The target is a bacterial DUF3237 domain-containing protein: MKDHKFQMIRIGVPQAGATVRFTGETEKSYSRIRGIFVALPDPKIEYGATLSFKVGGQDVFDDDHDVRLITCGQGVAPNDKFFRFEEKLEASGNAFEGRYSDPSIEGVSYPYEAKVFLWLVNEEE

The starting binder is a nanobody, numbered sequentially along its chain: DVQLVESGGGLVQPGGSLRLSCAASGFTFSNYWTGWFRQAPGKEREFIGAIDDSGSNIWYAYSEKGRFTISRDNSKNTLYLQMNSLRPEDTAVYYCAAFGFGNPDRPGRIYWGQGTLVTVSS

This is the structural model for those sequences.
Amino acid sequence: MKDHKFQMIRIGVPQAGATVRFTGETEKSYSRIRGIFVALPDPKIEYGATLSFKVGGQDVFDDDHDVRLITCGQGVAPNDKFFRFEEKLEASGNAFEGRYSDPSIEGVSYPYEAKVFLWLVNEEE
Amino acid sequence: DVQLVESGGGLVQPGGSLRLSCAASGFTFSNYWTGWFRQAPGKEREFIGAIDDSGSNIWYAYSEKGRFTISRDNSKNTLYLQMNSLRPEDTAVYYCAAFGFGNPDRPGRIYWGQGTLVTVSS
């Protein structure tokens, strides 16, 4: 078993201004969610896109959270792209749900795929 | 060419249920994300929800409150929408869609069906 995994949540955004809800379960073989990262096909979308996320009934982001705070520019090294949680968020198959809102930025091609990556780890030491 | 044909619409009483089907042909259905939209008279087309190419991930418009369930059967090239607890406000033409996601070199595109009418009335 690997000591970490990046679990991908794929979100299809059909049109400008769409707000979509997504659900799933964290991978059962990992105990903690260490961080989160949002990958977008066009960096302009970062300006105004929002994400809410809840796992195990606990709100990770209380309200629609600005995606710029959980994504990064092209000059950031891959391992440094994740927003890291200070709180201990349990994985272990816990259900998650979230909401993604498109900012309706001019020049964005629709539909597009947004990807949310959960950085899963084990804390058995 | 790409064809999406909806069926299963009709007249139903409030509180009733309907299952809509969308038969796909002319493309490799299992390579496409697909979904449902609806358009009520005098309103803009509204996203309901979508399901990825394998059927593993499903997402819904935020306004959707759990009365509708999307599924797909890739062996039959068919997309489904199960609608429960129908209300008069659900009266609309329902459209099946396939998502052609864009990339930096080309724009995205949605392939549309012709729609099936659902009327919820006593």
């Amino acid at each position: 078993m690997k000591d970490h995994k990046f679990q991908m949540i794929r979100i299809g955004v059909p049109q400008a201004g769409a707000t979509v809800r997504f659900t799933g379960e964290t991978e059962k073989s990992y105990s903690r969610i260490r961080g989160i990262f949002v990958a977008l096909p066009d960096p302009k979308i970062e300006y105004g896109a929002t994400l809410s996320f809840k796992v195990g009934g606990q709100d990770v982001f209380d309200d629609d959270h600005d995606v710029r705070l959980i994504t990064c520019g092209q000059g950031v090294a891959p391992n440094d792209k994740f927003f890291r949680f200070e709180e201990k968020l349990e994985a272990s198959g816990n259900a998650f749900e979230g909401r993604y809102s498109d900012p309706s930025i001019e020049g964005v091609s629709y539909p597009y795929e947004a990807k949310v990556f959960l950085w899963l780890v084990n804390e058995e030491e | 060419d790409v064809q999406l044909v909806e069926s299963g619409g009709g007249l139903v009483q409030p509180g009733g249920s309907l299952r809509l089907s969308c038969a796909a042909s002319g493309f490799t259905f299992s390579n496409y994300w697909t979904g449902w939209f609806r358009q009520a008279p005098g309103k803009e087309r509204e996203f309901i929800g979508a399901i990825d190419d394998s059927g593993s991930n499903i997402w819904y418009a935020y306004s959707e409150k759990g009365r509708f369930t999307i599924s797909r059967d890739n062996s039959k090239n068919t997309l489904y929408l199960q609608m429960n607890s129908l209300r008069p406000e659900d009266t609309a033409v329902y459209y099946c869609a396939a998502f052609g996601f864009g990339n930096p070199d080309r724009p995205g595109r949605i392939y549309w069906g012709q729609g099936t009418l659902v009327t919820v009335s006593s």

Every structure and effect described here comes from computational prediction, not measurement.

In round 1, introducing G102T into the binder compromises its predicted affinity relative to the template, meaning the best design so far, here the starting nanobody. Binder G102 lies in the CDR3 loop and forms a backbone-to-backbone hydrogen bond with target P111. With threonine there, no reliable binding pose emerges. Glycine takes little room and allows backbone angles that a branched residue resists, so threonine may keep the loop from making this close approach. The template keeps G102.

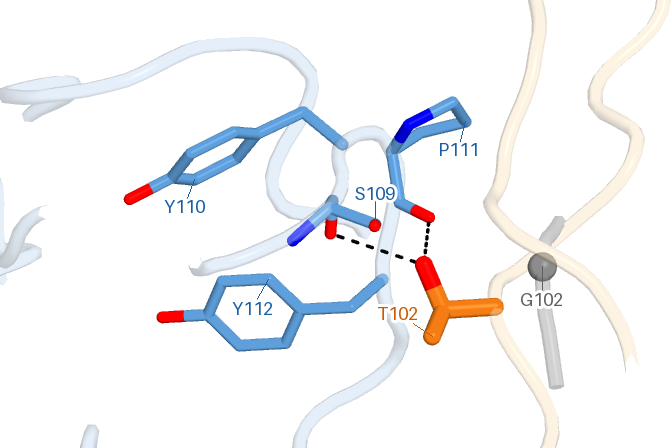
G102T beside target S109, Y110, P111 and Y112, with the old residue in gray, the new side chain in orange and the target's residues in blue. In every panel, a dashed line is a polar contact in that particular model; the text goes by what most predictions agree on, which may be fewer bonds.

Round 2 tries I58M+F101N+R109G, whose predicted interface is worse than the template's. Binder I58 in CDR2 only grazes target T23, and binder R109 in CDR3 only grazes target Y110 and P111. Binder F101, also in CDR3, rests against target P111, Y112 and E113. The variant cannot be placed with confidence. Trading that aromatic ring for a small polar amide is the natural suspect, although three simultaneous replacements cannot be told apart. None is kept.

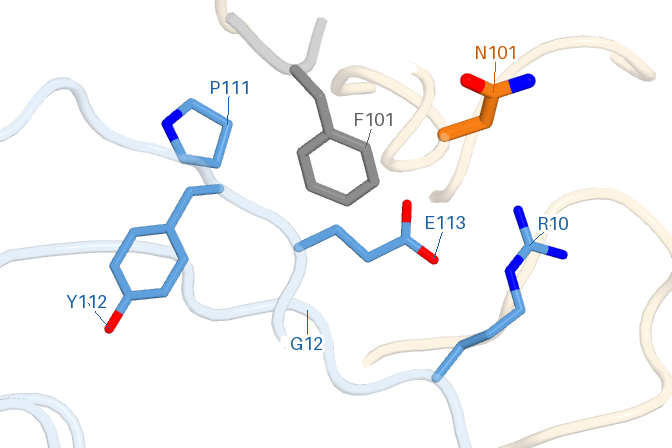
F101N, laid onto the template's pose, with target R10, G12, P111, Y112 and E113.

In round 3, the expected effect of W33E+F101W+G108W is that binding gets much weaker. In the template, W33 of CDR1 lies against target R10, G12 and E113, while the backbone of CDR3 residue G108 hydrogen-bonds to target S109. The variant has no dependable pose. A glutamate near target E113 could be repelled, and two new tryptophans could crowd CDR3, but the share of each is unknown. The template is unchanged.

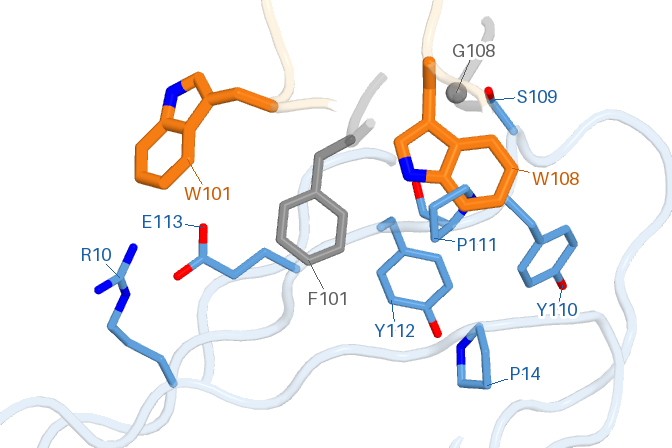
F101W and G108W, laid onto the template's pose, with target R10, P14 and S109 through E113.

When F99W is introduced in round 4, the complex is predicted to be much weaker. Binder F99 in CDR3 sits against target P111, a favorable kind of pairing in which a proline ring meets an aromatic one. Tryptophan is aromatic too, yet the variant finds no convincing position on the target. This suggests that shape matters here and that the larger double ring fits poorly. F99 stays.

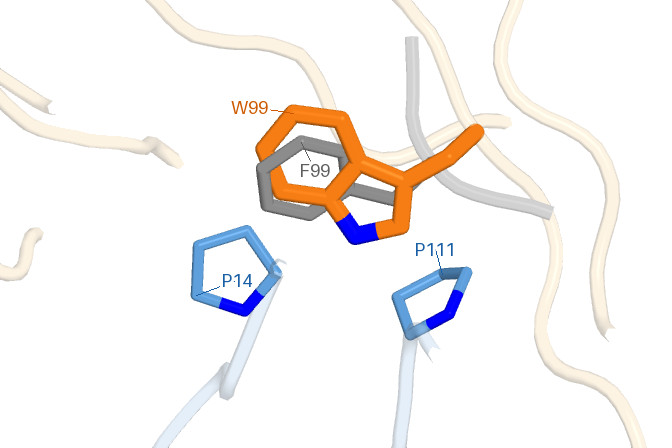
F99W with target P14 and P111.

The G100A variant of round 5 is expected to bind the target more tightly than the template. This CDR3 position makes only glancing contact with target P111 both before and after, so the contacts do not explain the gain. One possibility is that alanine, being less flexible than glycine, steadies the backbone between binder F99 and F101 and helps present their rings. G100A becomes part of the template.

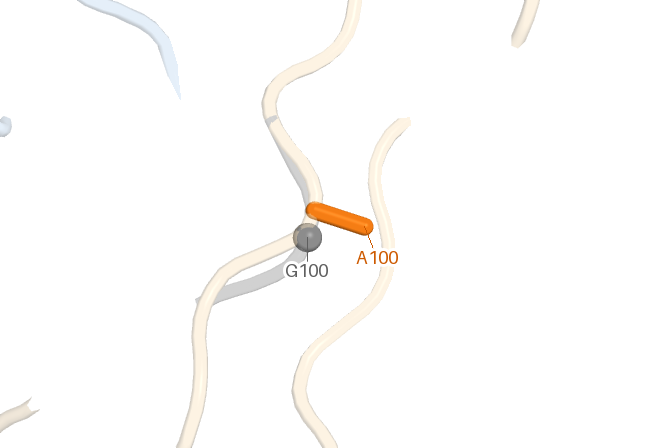
G100A in the binder, with no target residue close enough to be drawn.

Introduced in round 6, F99R gives a predicted affinity that is severely compromised. The ring that lay against target P111 gives way to a long, flexible, positively charged side chain, and no trustworthy pose remains. Since tryptophan also fares badly, the position appears to need both the nonpolar character and the dimensions of phenylalanine. The replacement is dropped.

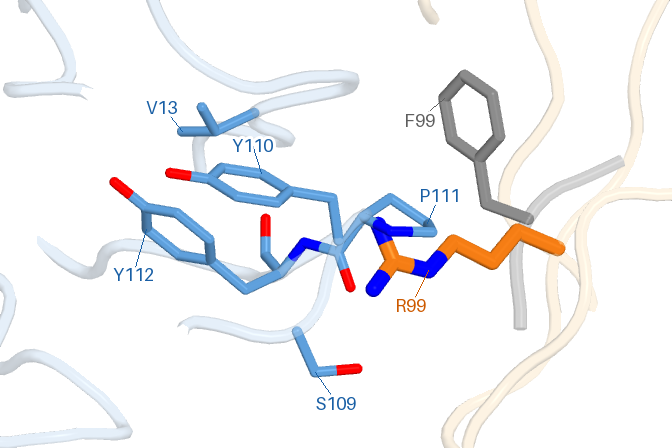
F99R, laid onto the template's pose, with target V13 and S109 through Y112.

For P107A in round 7, the modelled interface is far worse than the template's. Binder P107 in CDR3 merely brushes target S109, yet without it the binder's placement becomes uncertain. So light a contact hardly accounts for the loss. Proline restricts its own backbone, and here it may shape the loop so that neighboring G108 can reach target S109. The template retains P107.

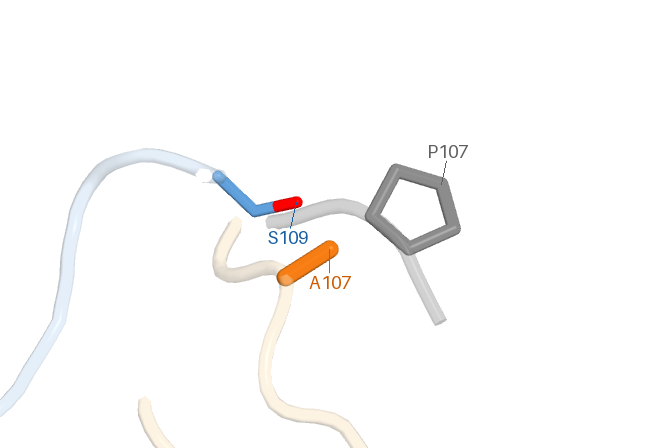
P107A with target S109.

Round 8 brings W33A+N57Q+I110R, and the predicted effect is that binding gets stronger. In CDR1, A33 gives up the tryptophan's contacts with target R10, G12 and E113. In CDR2, where N57 only skimmed target M8, I9 and R10, the longer Q57 hydrogen-bonds to the backbone of target T23. In CDR3, R110 lies against target P111 as isoleucine did and adds a hydrogen bond to the backbone of target P14. Binder F99 also gains contact with that P14.

Arginine plausibly suits this spot because its hydrocarbon stem can cover a proline while its tip donates hydrogen bonds. Still, no single replacement can take the credit, and all three enter the template.

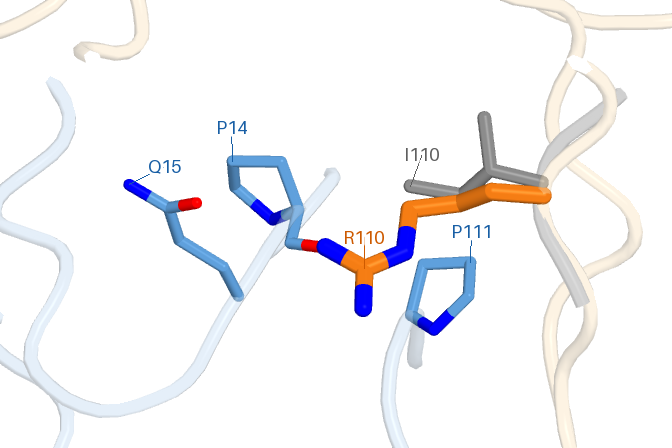
I110R with target P14, Q15 and P111.

When D53E is introduced in round 9, the complex is predicted to be about as tight as before. Binder D53 in CDR2 forms a salt bridge with target R10, and E53 forms the same one. Glutamate carries the same charge one methylene farther out, a difference the flexible arginine can probably absorb. With nothing gained, the template keeps D53.

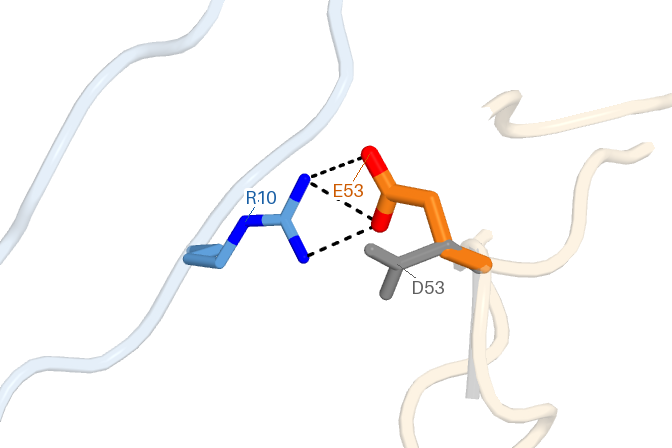
D53E with target R10.

The Q57D variant of round 10 is expected to bind far less tightly than the template. The hydrogen bond from binder Q57 to the backbone of target T23 disappears, D57 finds no lasting partner, and the binder adopts a different pose. Aspartate is shorter than glutamine and negatively charged, and its side chain cannot normally donate a hydrogen bond. Any of these differences could matter beside a stretch of backbone. Q57 remains.

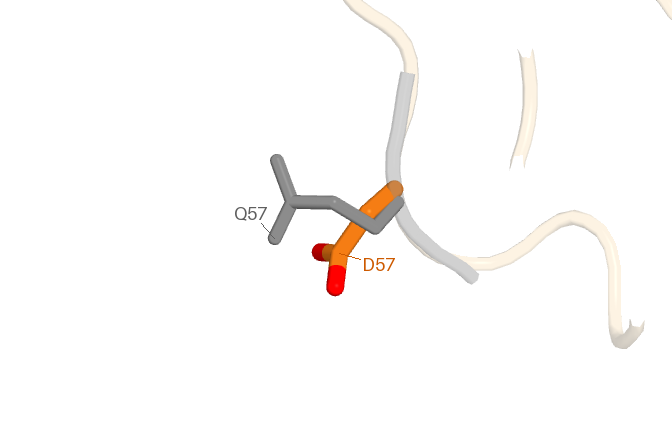
Q57D, with the template laid onto the variant's pose and no target residue close enough to be drawn.

Placed in the binder in round 11, G102I leaves the predicted affinity badly compromised. The template's backbone hydrogen bond from G102 to target P111 is again at stake, and the variant has no reliable pose. Polar threonine and nonpolar isoleucine both branch right next to the backbone, so their shared failure points to crowding or backbone geometry more than to polarity. The glycine is retained.

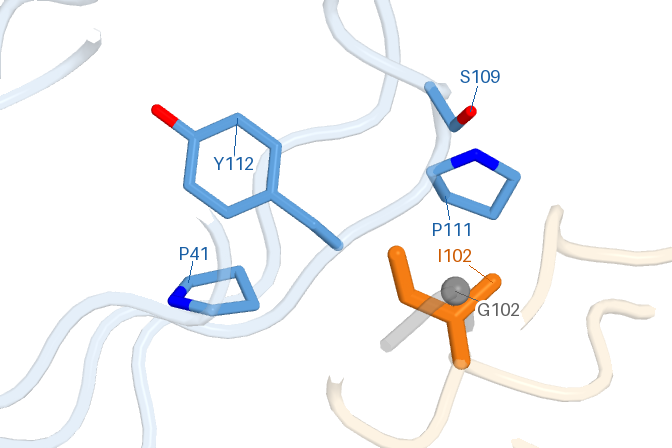
G102I with target P41, S109, P111 and Y112.

Round 12 tries F29L+Q57N+G108P, whose computed interface is far worse than the template's. Binder F29 in CDR1 has no consistent contact with the target, though it may support its own loop. Q57N shortens the side chain that reaches target T23, and G108P constrains the backbone that bonds to target S109 while removing its amide hydrogen. Proline is a plausible culprit, especially as earlier templates tolerate N57, but the variant's placement is uncertain and the causes cannot be separated. All three are discarded.

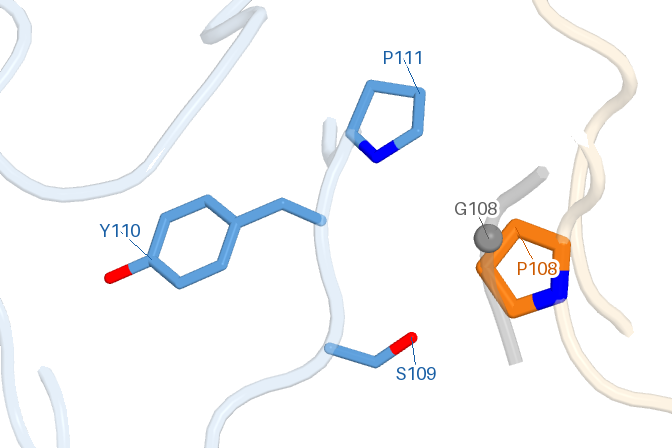
G108P, laid onto the template's pose, with target S109, Y110 and P111.

In round 13, the expected effect of Q57R is that binding gets much weaker. Arginine could in principle donate a hydrogen bond to the backbone of target T23, glutamine's partner, yet no convincing complex forms. It may be too long, or its charge may be unwelcome near target R10. With aspartate also failing, a neutral amide looks better suited here than either charge, and the template keeps Q57.

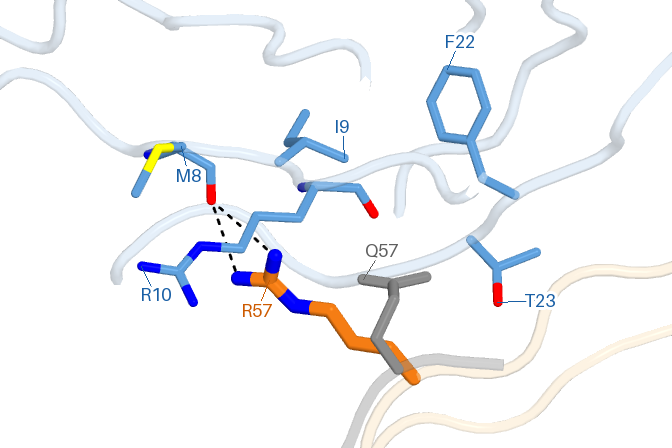
Q57R with target M8, I9, R10, F22 and T23.

When F101Y+G108Q+R109E is introduced in round 14, the modelled complex is much weaker. In the template, F101 nestles against target G12, P111, Y112 and E113, G108 bonds to target S109, and R109 lightly meets target Y110 and P111. The variant adds a hydroxyl to the ring, puts a side chain on the glycine and reverses a charge, all within CDR3. It yields no dependable pose to show which change does the harm, and none is carried forward.

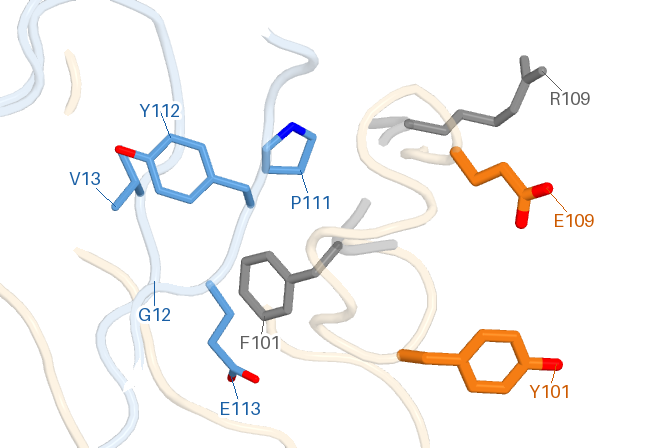
F101Y and R109E, laid onto the template's pose, with target G12, V13, P111, Y112 and E113.

The F101S variant of round 15 is predicted to bind far less tightly than the template. Serine is too small to cover the surface that phenylalanine spans, from target G12 across to P111, Y112 and E113, and the binder no longer settles into a clear position. Because this replacement comes alone, it directly supports the idea that the ring anchors the interface. F101 stays.

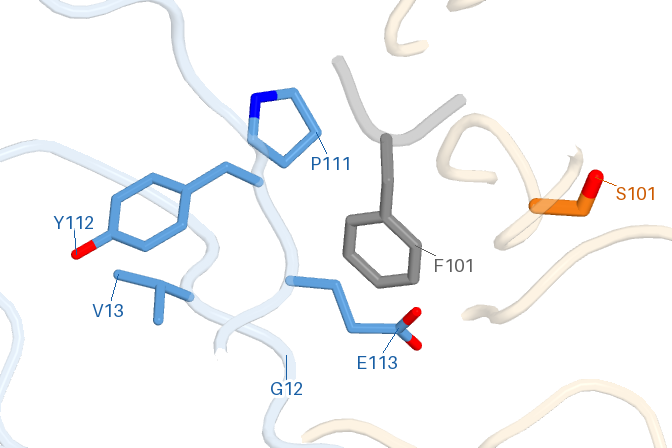
F101S, laid onto the template's pose, with target G12, V13, P111, Y112 and E113.

Introduced into the binder in round 16, D52S gives an improved predicted affinity. Binder D52 in CDR2 forms a salt bridge with target R10, whereas S52 hardly reaches it, so this contact alone does not explain the gain. Binder D53 still pairs with that arginine, and a second acid next door may cost more in repulsion and lost hydration than it returns. In the new complex, binder Q57 and W59 both lie against target R10 and hydrogen-bond to its backbone, which suggests that serine lets CDR2 seat more favorably. D52S joins the template.

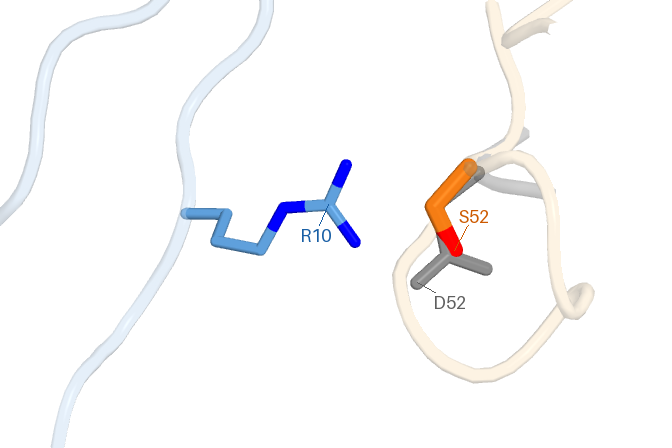
D52S with target R10.

The best design overall is W33A+D52S+N57Q+G100A+I110R, which has a confidently modelled interface and is predicted to bind far better than the starting nanobody: DVQLVESGGGLVQPGGSLRLSCAASGFTFSNYATGWFRQAPGKEREFIGAISDSGSQIWYAYSEKGRFTISRDNSKNTLYLQMNSLRPEDTAVYYCAAFAFGNPDRPGRRYWGQGTLVTVSS

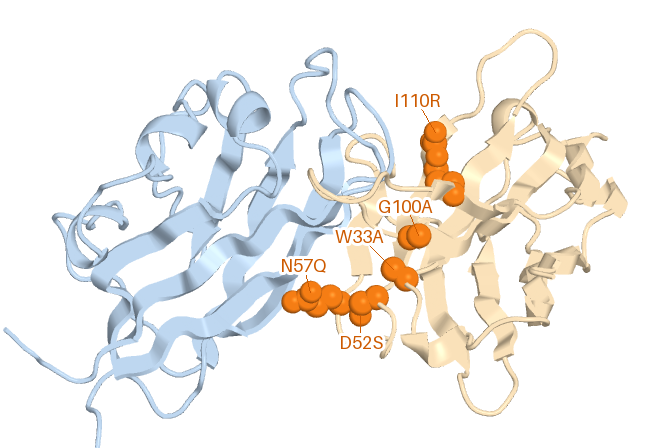
The whole final complex, with the target in pale blue, the binder in pale orange and the side chains that differ from the start as orange spheres.

Against this target, the predictions favor a CDR3 that fits closely around two loop prolines, target P14 and P111. Binder F99 touches both, and binder F101 covers target P111 together with G12, Y112 and E113. Phenylalanine is the preferred side chain at each. Binder R110, adopted alongside two other replacements, combines contact with target P111 and hydrogen bonds to target Q15 and the P14 backbone. The loop's shape seems to matter as well: the favored binder has glycines at 102 and 108, whose backbones bond to target P111 and S109, with alanine at 100 and proline at 107.

Along the target's strands, the predictions favor one acid facing target R10, either aspartate or glutamate at binder position 53, with a small neutral serine at 52 and a neutral amide at 57. Binder W59 covers target R10, I11, G12 and V20. In the framework, binder Y60 and Y62 pair backbone to backbone with target R21 and T19, and binder F47 rests on target P14. These four aromatic residues are never varied, so their importance is inferred from the structure alone, while the tryptophan at binder position 33 appears dispensable.

The predictions argue against enlarging or charging binder position 99, shrinking 101 to a small polar residue, putting a branched side chain at 102, removing the proline at 107, or placing either charge at 57. Replacing binder G108 also looks risky, although that evidence comes only from combined replacements.